# Reshaping a nanobody interface with RelE

The target is the bacterial addiction module toxin RelE: MAWKVEYKQGVLKDVSGLDRQVQRRLKKFIEELSQQDDPRLKGKALRGAERLWRYRVDDYRIVCEILDQTITIYVIRIGHRKDIYL

The starting nanobody, numbered sequentially like the target: QVQLQESGGGLVQAGGSLRLSCAASGSVSNIVAMGWYRQAPGKQREFVAISMDLGTNYAGSVKGRFTISRDNAKNTVYLQMNSLEPEDTAVYYCNVIGVYDDYWGQGTQVTVSA

This is the structural model for those sequences.
Amino acid sequence: MAWKVEYKQGVLKDVSGLDRQVQRRLKKFIEELSQQDDPRLKGKALRGAERLWRYRVDDYRIVCEILDQTITIYVIRIGHRKDIYL
Amino acid sequence: QVQLQESGGGLVQAGGSLRLSCAASGSVSNIVAMGWYRQAPGKQREFVAISMDLGTNYAGSVKGRFTISRDNAKNTVYLQMNSLEPEDTAVYYCNVIGVYDDYWGQGTQVTVSA
Repeated sequence: MAWKVEYKQGVLKDVSGLDRQVQRRLKKFIEELSQQDDPRLKGKALRGAERLWRYRVDDYRIVCEILDQTITIYVIRIGHRKDIYL
Repeated sequence: QVQLQESGGGLVQAGGSLRLSCAASGSVSNIVAMGWYRQAPGKQREFVAISMDLGTNYAGSVKGRFTISRDNAKNTVYLQMNSLEPEDTAVYYCNVIGVYDDYWGQGTQVTVSA
């Protein structure tokens, strides 16, 4: 069963500014995540909300809400570790 | 780094109300969600409420009595606590979930007297 992937406004624009190889790696990871029976198994639950999950792809972090009722992965933010102070 | 400033705690009689505030500063662009936990003496810290992009969630014990809200322009989360009971007595901690790290406030005491 494939999960629907949705993106918070601005996320896809931010990704489009990254190096092409990085874009391909991030998109491949998210596509593979959407094909999992349970996408939570590849990530870490964030404290206090079972719907918030963080994933690591190299130096990038992907934060999502996982919505079982609509079988949706909602991508909230993709960020590089170097930008921790922004 | 995200810095948190909590306020609004205190002593209140049962049935009363309090409003907690937590203002975030610093690297606020990294904030994903804001929420509240509490810890009574001798107990484990427990979830109270969280404000996320796609909604809020509450612990069952506070549902209908507590309301979380957020002012994104001020990077501030609030917890309106109504119909307080002595069992709500605890240190309440602001919790901010970021892209890279989670942040915790120092805590504010809420004491509900019978």

The structures and binding effects that follow, however plausible, are computed predictions and have not been measured.

## Around CDR2

The first design puts asparagine in place of the binder's Thr56, which only grazes target Arg51. It is predicted to match its parent, the starting nanobody. Asn56 finds no steady contact, and the replacement is set aside.

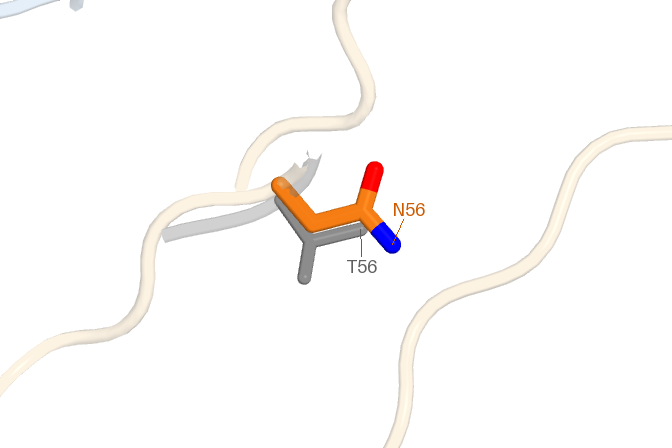
Asparagine (orange) in place of Thr56 (gray), with no target residue (blue in the close-ups) near enough to draw. These views use one predicted model apiece and draw its polar contacts as dashes; the discussion ignores those that don't recur across predictions.

The next design has arginine in place of Leu54, tyrosine in place of Gly98 and asparagine in place of Asp101. Leu54 packs against target Glu65, Leu67 and Tyr74, Gly98 hydrogen-bonds through its backbone to target Arg54, and Asp101 makes little contact. This binder is predicted to stick better and becomes the parent. Its Arg54 keeps the Leu67 and Tyr74 packing and adds a salt bridge to target Glu6, while Tyr98 lies against target Tyr85. Either could help, but the replacements share the credit.

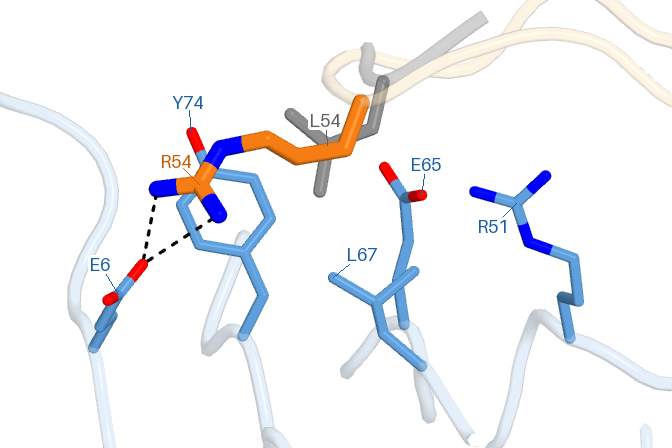
Arginine in place of Leu54, with target Glu6, Arg51, Glu65, Leu67 and Tyr74.

Consider asparagine in place of Thr56 again, with the threonine still grazing target Arg51. In this parent it is predicted to help binding, and it is carried forward. Asn56 hardly meets the target, so its own contacts do not explain the gain, although binder Tyr37 picks up a hydrogen bond to the backbone of target Gly48.

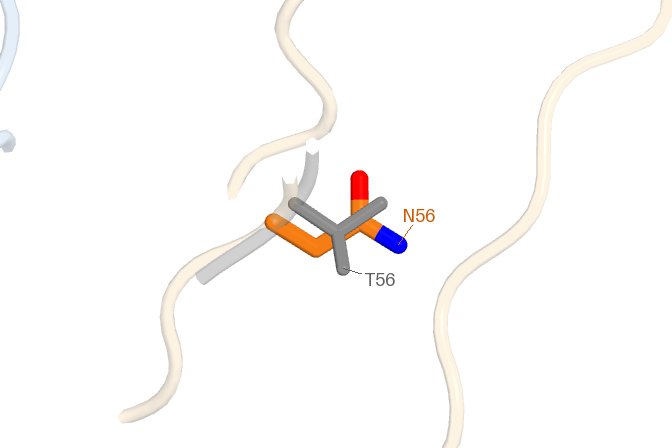
Asparagine in place of Thr56, with no target residue near enough to draw.

## CDR3 and the neighboring loops

Glycine in place of Val99 removes a CDR3 side chain that packs against target Arg61, Val63, Arg77 and Leu86. The prediction: a much worse binder. No reliable bound arrangement emerges. Glycine probably leaves this site unfilled and loosens the loop.

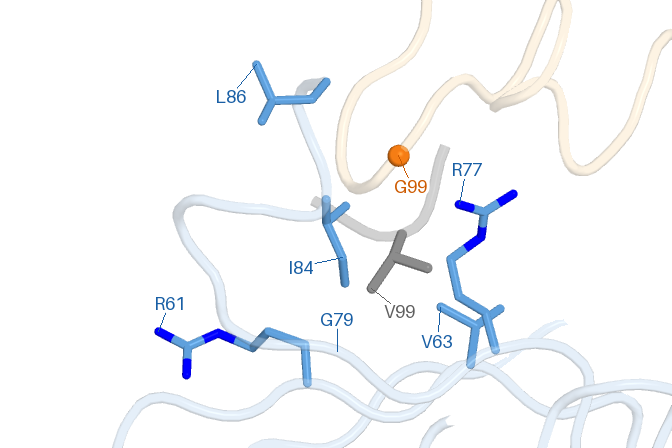
Glycine in place of Val99, with target Arg61, Val63, Arg77 and Leu86.

Methionine in place of Val99 offers the same target residues a longer nonpolar chain. The modelled interface binds worse. Met99 retains most of valine's partners but not Leu86, and binder Val2 and Asn30 lose contacts with target Tyr85. The site seems to favor valine's compact, branched shape.

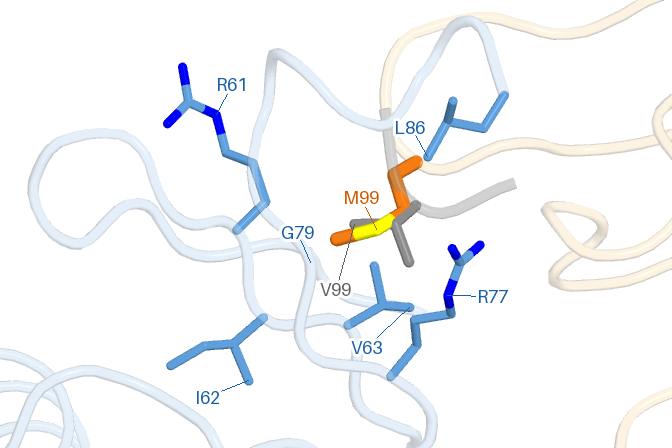
Methionine in place of Val99, with target Arg61, Val63, Arg77, Gly79 and Leu86.

In CDR1, glycine in place of Asn30 removes hydrogen bonds to target Arg77 and the Tyr85 backbone, along with packing on Leu86. The binder is predicted to match the parent, which stays. Gly30 merely brushes Arg77, suggesting that asparagine's contacts add little net benefit.

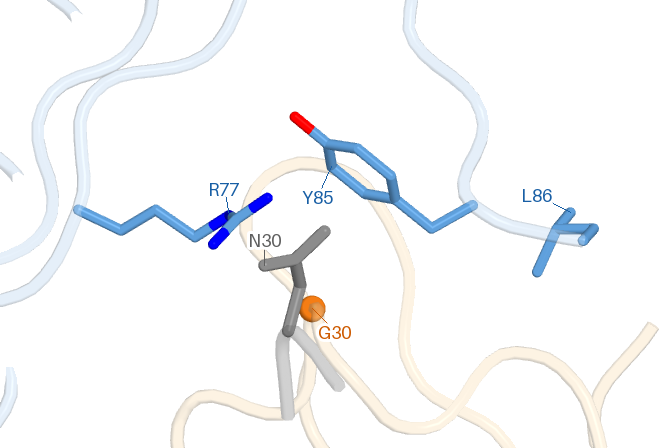
Glycine in place of Asn30, with target Arg77, Tyr85 and Leu86.

Another design has valine in place of the binder's Arg54, lysine in place of Asn57 and phenylalanine in place of Tyr100. In the parent, these respectively pair with target Glu6, graze Glu50, and pack on Arg61 and Arg81. The binder is predicted to stick far worse. Lys57 forms a salt bridge with Glu50 and Phe100 packs broadly, but Val54 gives up Glu6 and Leu67. That loss may contribute, though no single replacement can be blamed.

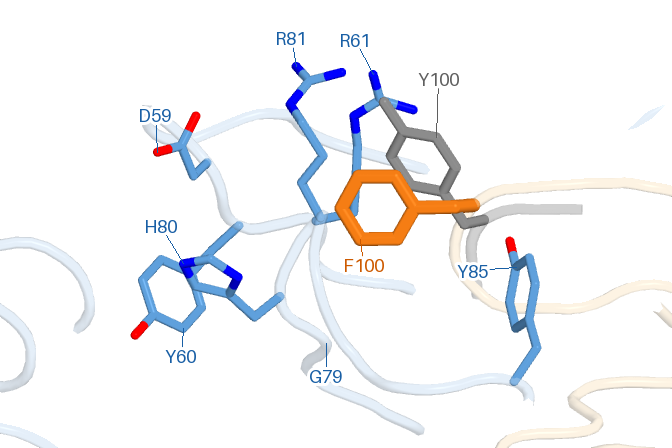
Phenylalanine in place of Tyr100, with target Tyr60, Arg61, Gly79, His80 and Arg81.

Consider glutamate in place of Val99, whose neighbors include target Arg61 and Arg77. It is predicted to hurt binding severely, and the complex cannot be modelled with confidence. Despite the nearby positive charges, this site probably needs nonpolar packing, against Val63, Leu86 and the arginines' hydrocarbon stems.

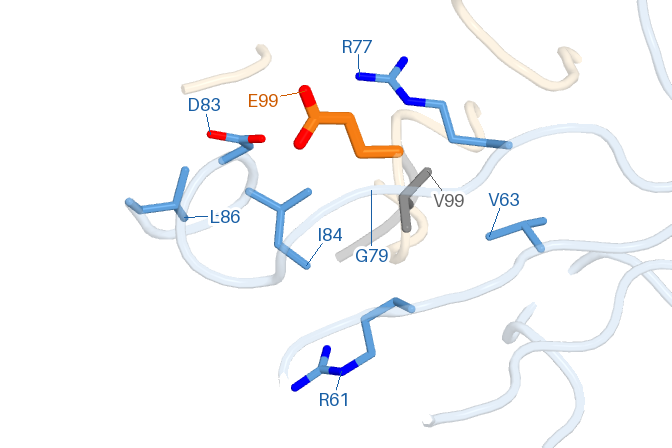
Glutamate in place of Val99, with target Arg61, Val63, Arg77 and Leu86.

Alanine in place of Val99 trims the side chain in that same site to a methyl group. The prediction: a far worse binder. Ala99 packs only against target Ile84, and several binder contacts with target Tyr85 disappear. Alanine appears too small, so valine stays.

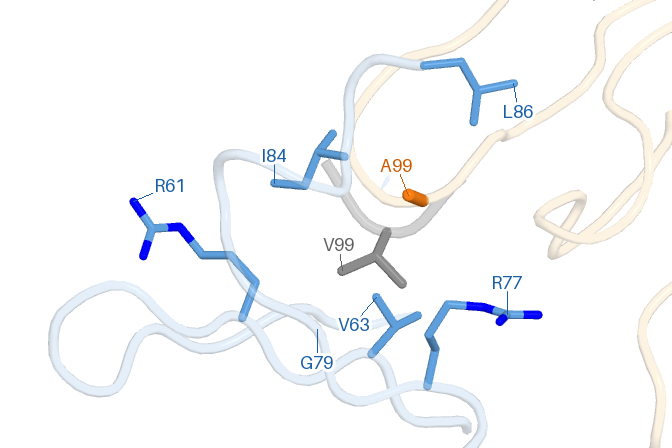
Alanine in place of Val99, with target Arg61, Val63, Arg77, Ile84 and Leu86.

## The flanks near target Glu65 and Tyr85

Arginine in place of Gly55 adds bulk and charge where CDR2 lightly touches target Arg51 and Glu65. The modelled interface binds worse. Arg55 packs against target Arg51 and Leu67, but repulsion between the two arginines may outweigh that packing.

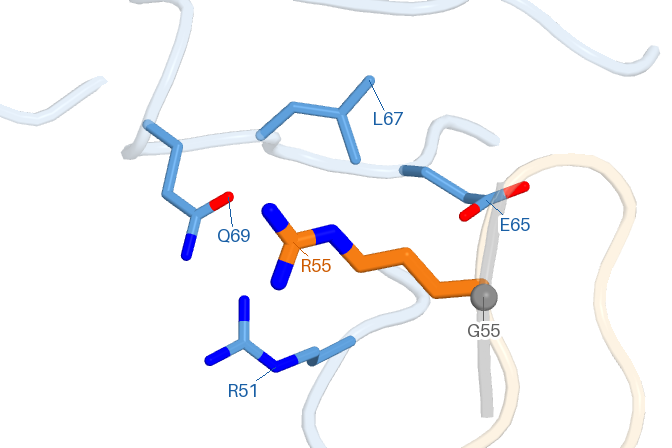
Arginine in place of Gly55, with target Arg51, Glu65, Leu67 and Gln69.

The next design has asparagine in place of Asp53, threonine in place of the binder's Arg54 and tryptophan in place of Tyr103. The first two originals form salt bridges with target Lys8 and Glu6, and the third hydrogen-bonds to target Tyr85. The binder is predicted to underperform the parent by a wide margin. Both salt bridges vanish, and Trp103 packs on Tyr85 without the hydrogen bond. Lost charge pairing is a likely cause, though the effects cannot be separated.

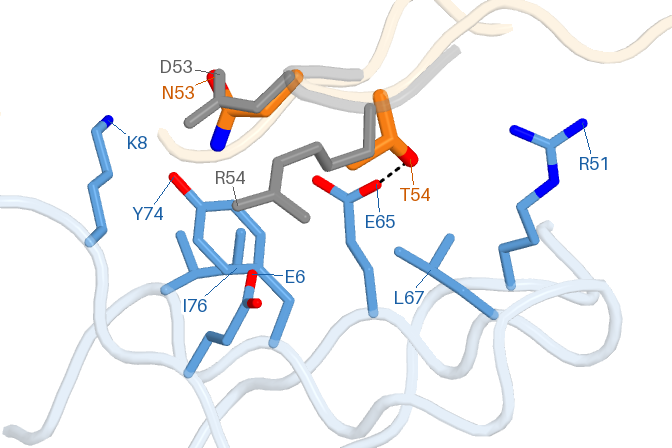
Threonine in place of binder Arg54 and asparagine in place of Asp53, with target Glu6, Lys8, Glu65 and Tyr74.

Aspartate in place of Tyr103 removes a ring that both packs against and hydrogen-bonds to target Tyr85. This binder is predicted to stick worse than the parent. Asp103 holds no lasting contact, and binder Val2, Ser27 and Asn30 also lose contacts with Tyr85. The ring probably supports this whole cluster.

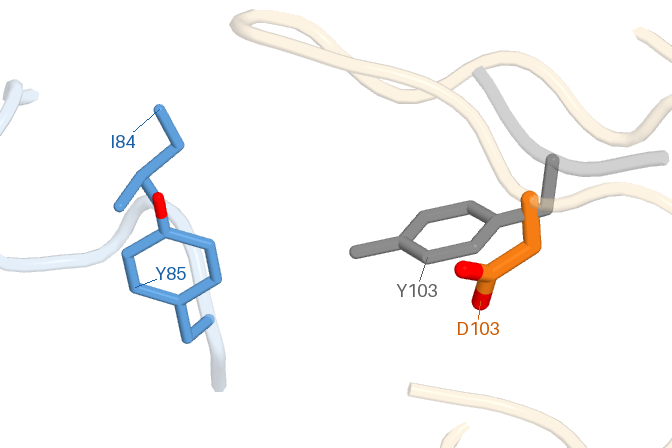
Aspartate in place of Tyr103, with target Ile84 and Tyr85.

Consider glutamine in place of Asn57, which scarcely reaches target Glu50. It leaves predicted binding about the same and is not kept. Gln57 packs on target Ala49 and Glu50 and hydrogen-bonds to the Glu50 backbone, but binder Trp104 loses target Arg47, perhaps offsetting the gain.

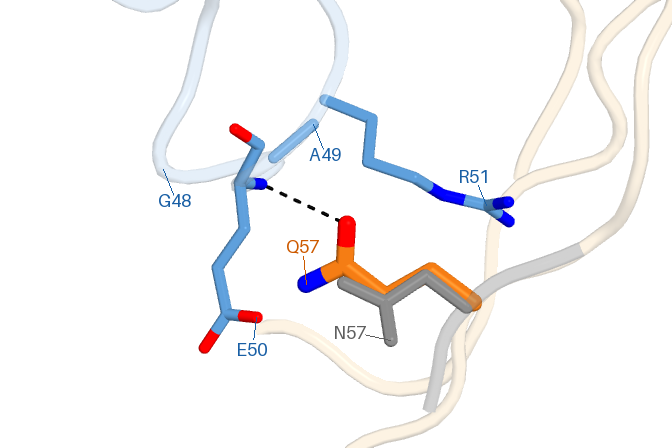
Glutamine in place of Asn57, with target Gly48, Ala49, Glu50 and Arg51.

Serine alone in place of the binder's Arg54 shortens the side chain that pairs with target Glu6 and packs on Glu65, Leu67 and Tyr74. The prediction: a worse binder. Ser54 hydrogen-bonds to target Arg51 and Glu65 but loses the salt bridge and the packing. Arginine's length and charge probably both matter, consistent with the designs containing valine or threonine here.

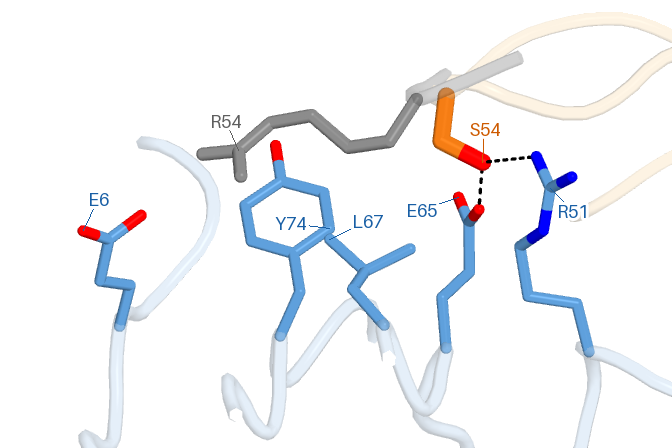
Serine in place of binder Arg54, with target Glu6, Arg51, Glu65, Leu67 and Tyr74.

Histidine in place of Met52 changes a residue lying against target Arg51, Leu52 and Glu65. The modelled interface binds far worse. His52 retains only Leu52, and binder Val32 loses target Leu52 and Ile76. A rigid, polar ring probably cannot follow this surface as flexible methionine does.

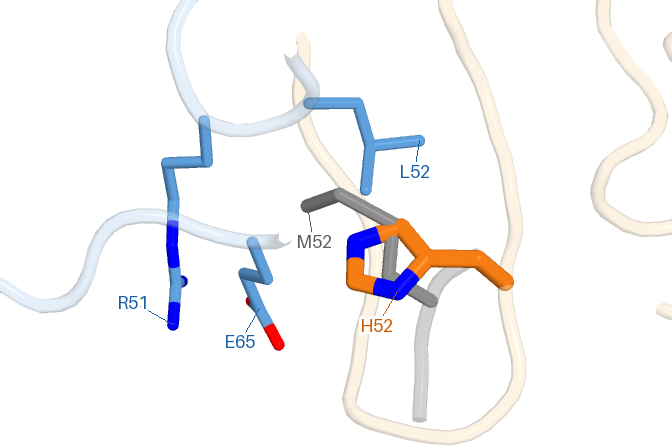
Histidine in place of Met52, with target Arg51, Leu52 and Glu65.

Glutamate in place of Asn57 brings a negative charge to the position that grazes target Glu50. The binder is predicted to outbind the parent and succeeds it. Despite the like charge nearby, Glu57 packs on target Ala49 and Glu50 and hydrogen-bonds to the backbone of both Glu50 and Arg51. Glutamine has similar reach but lacks the Arg51 bond, so the carboxylate may be better suited to accepting bonds from this loop.

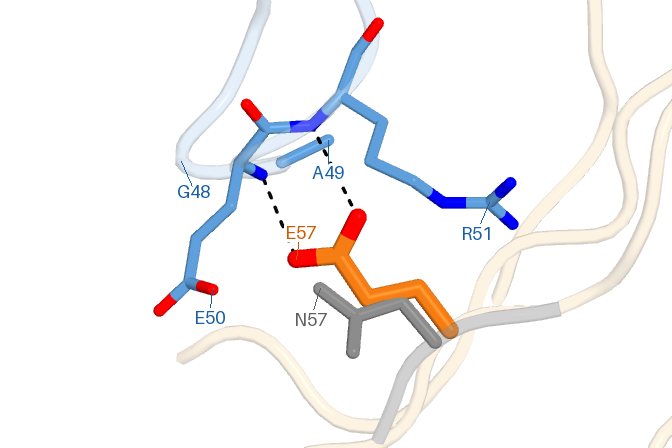
Glutamate in place of Asn57, with target Gly48, Ala49, Glu50 and Arg51.

## CDR1 against the target's strands

Isoleucine in place of Val32 adds one carbon to a side chain resting on target Leu52, Val63 and Ile76. This binder is predicted to stick better than the parent, and the replacement is kept. Ile32 holds Val63 and Ile76 and exchanges Leu52 for Arg77, probably filling the patch more snugly.

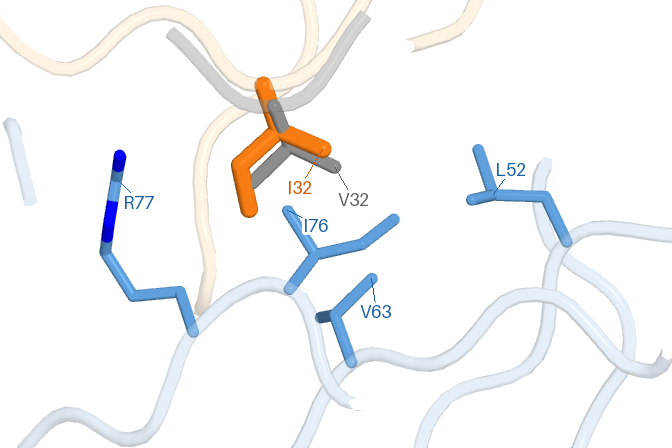
Isoleucine in place of Val32, with target Leu52, Val63, Ile76 and Arg77.

## The whole interface

The best design overall carries Ile32, Arg54, Asn56, Glu57, Tyr98 and Asn101. Its interface is modelled with confidence, and it is predicted to bind far better than the starting nanobody.

Its sequence is: QVQLQESGGGLVQAGGSLRLSCAASGSVSNIIAMGWYRQAPGKQREFVAISMDRGNEYAGSVKGRFTISRDNAKNTVYLQMNSLEPEDTAVYYCNVIYVYNDYWGQGTQVTVSA

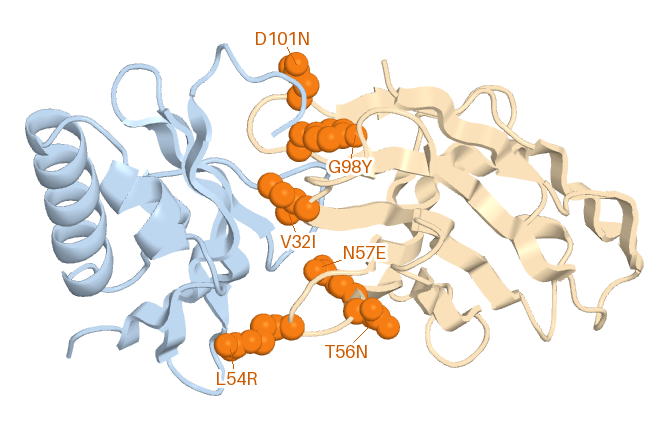
The final complex, with the target pale blue, the binder pale orange and side chains that differ from the start as orange spheres.

Against RelE, the predictions favor well-fitted nonpolar side chains on the strands. Binder position 99 is especially demanding, with valine preferred against target Arg61, Val63, Arg77 and Leu86. Isoleucine at 32 suits target Val63 and Ile76, and methionine at 52 suits the surface around target Leu52.

Around these, the favored binder has arginine at 54 reaching target Glu6, and glutamate at 57 bonding to the backbone of target Glu50 and Arg51. It keeps an aromatic ring at 103 against target Tyr85. Asp53, paired with target Lys8, and the tyrosines at 98 and 100 also belong to this interface, though none is tested alone.

The predictions discourage shrinking, lengthening or charging binder position 99, short side chains at 54, histidine at 52, arginine at 55 and aspartate at 103. Additional contacts alone do not ensure better predicted binding.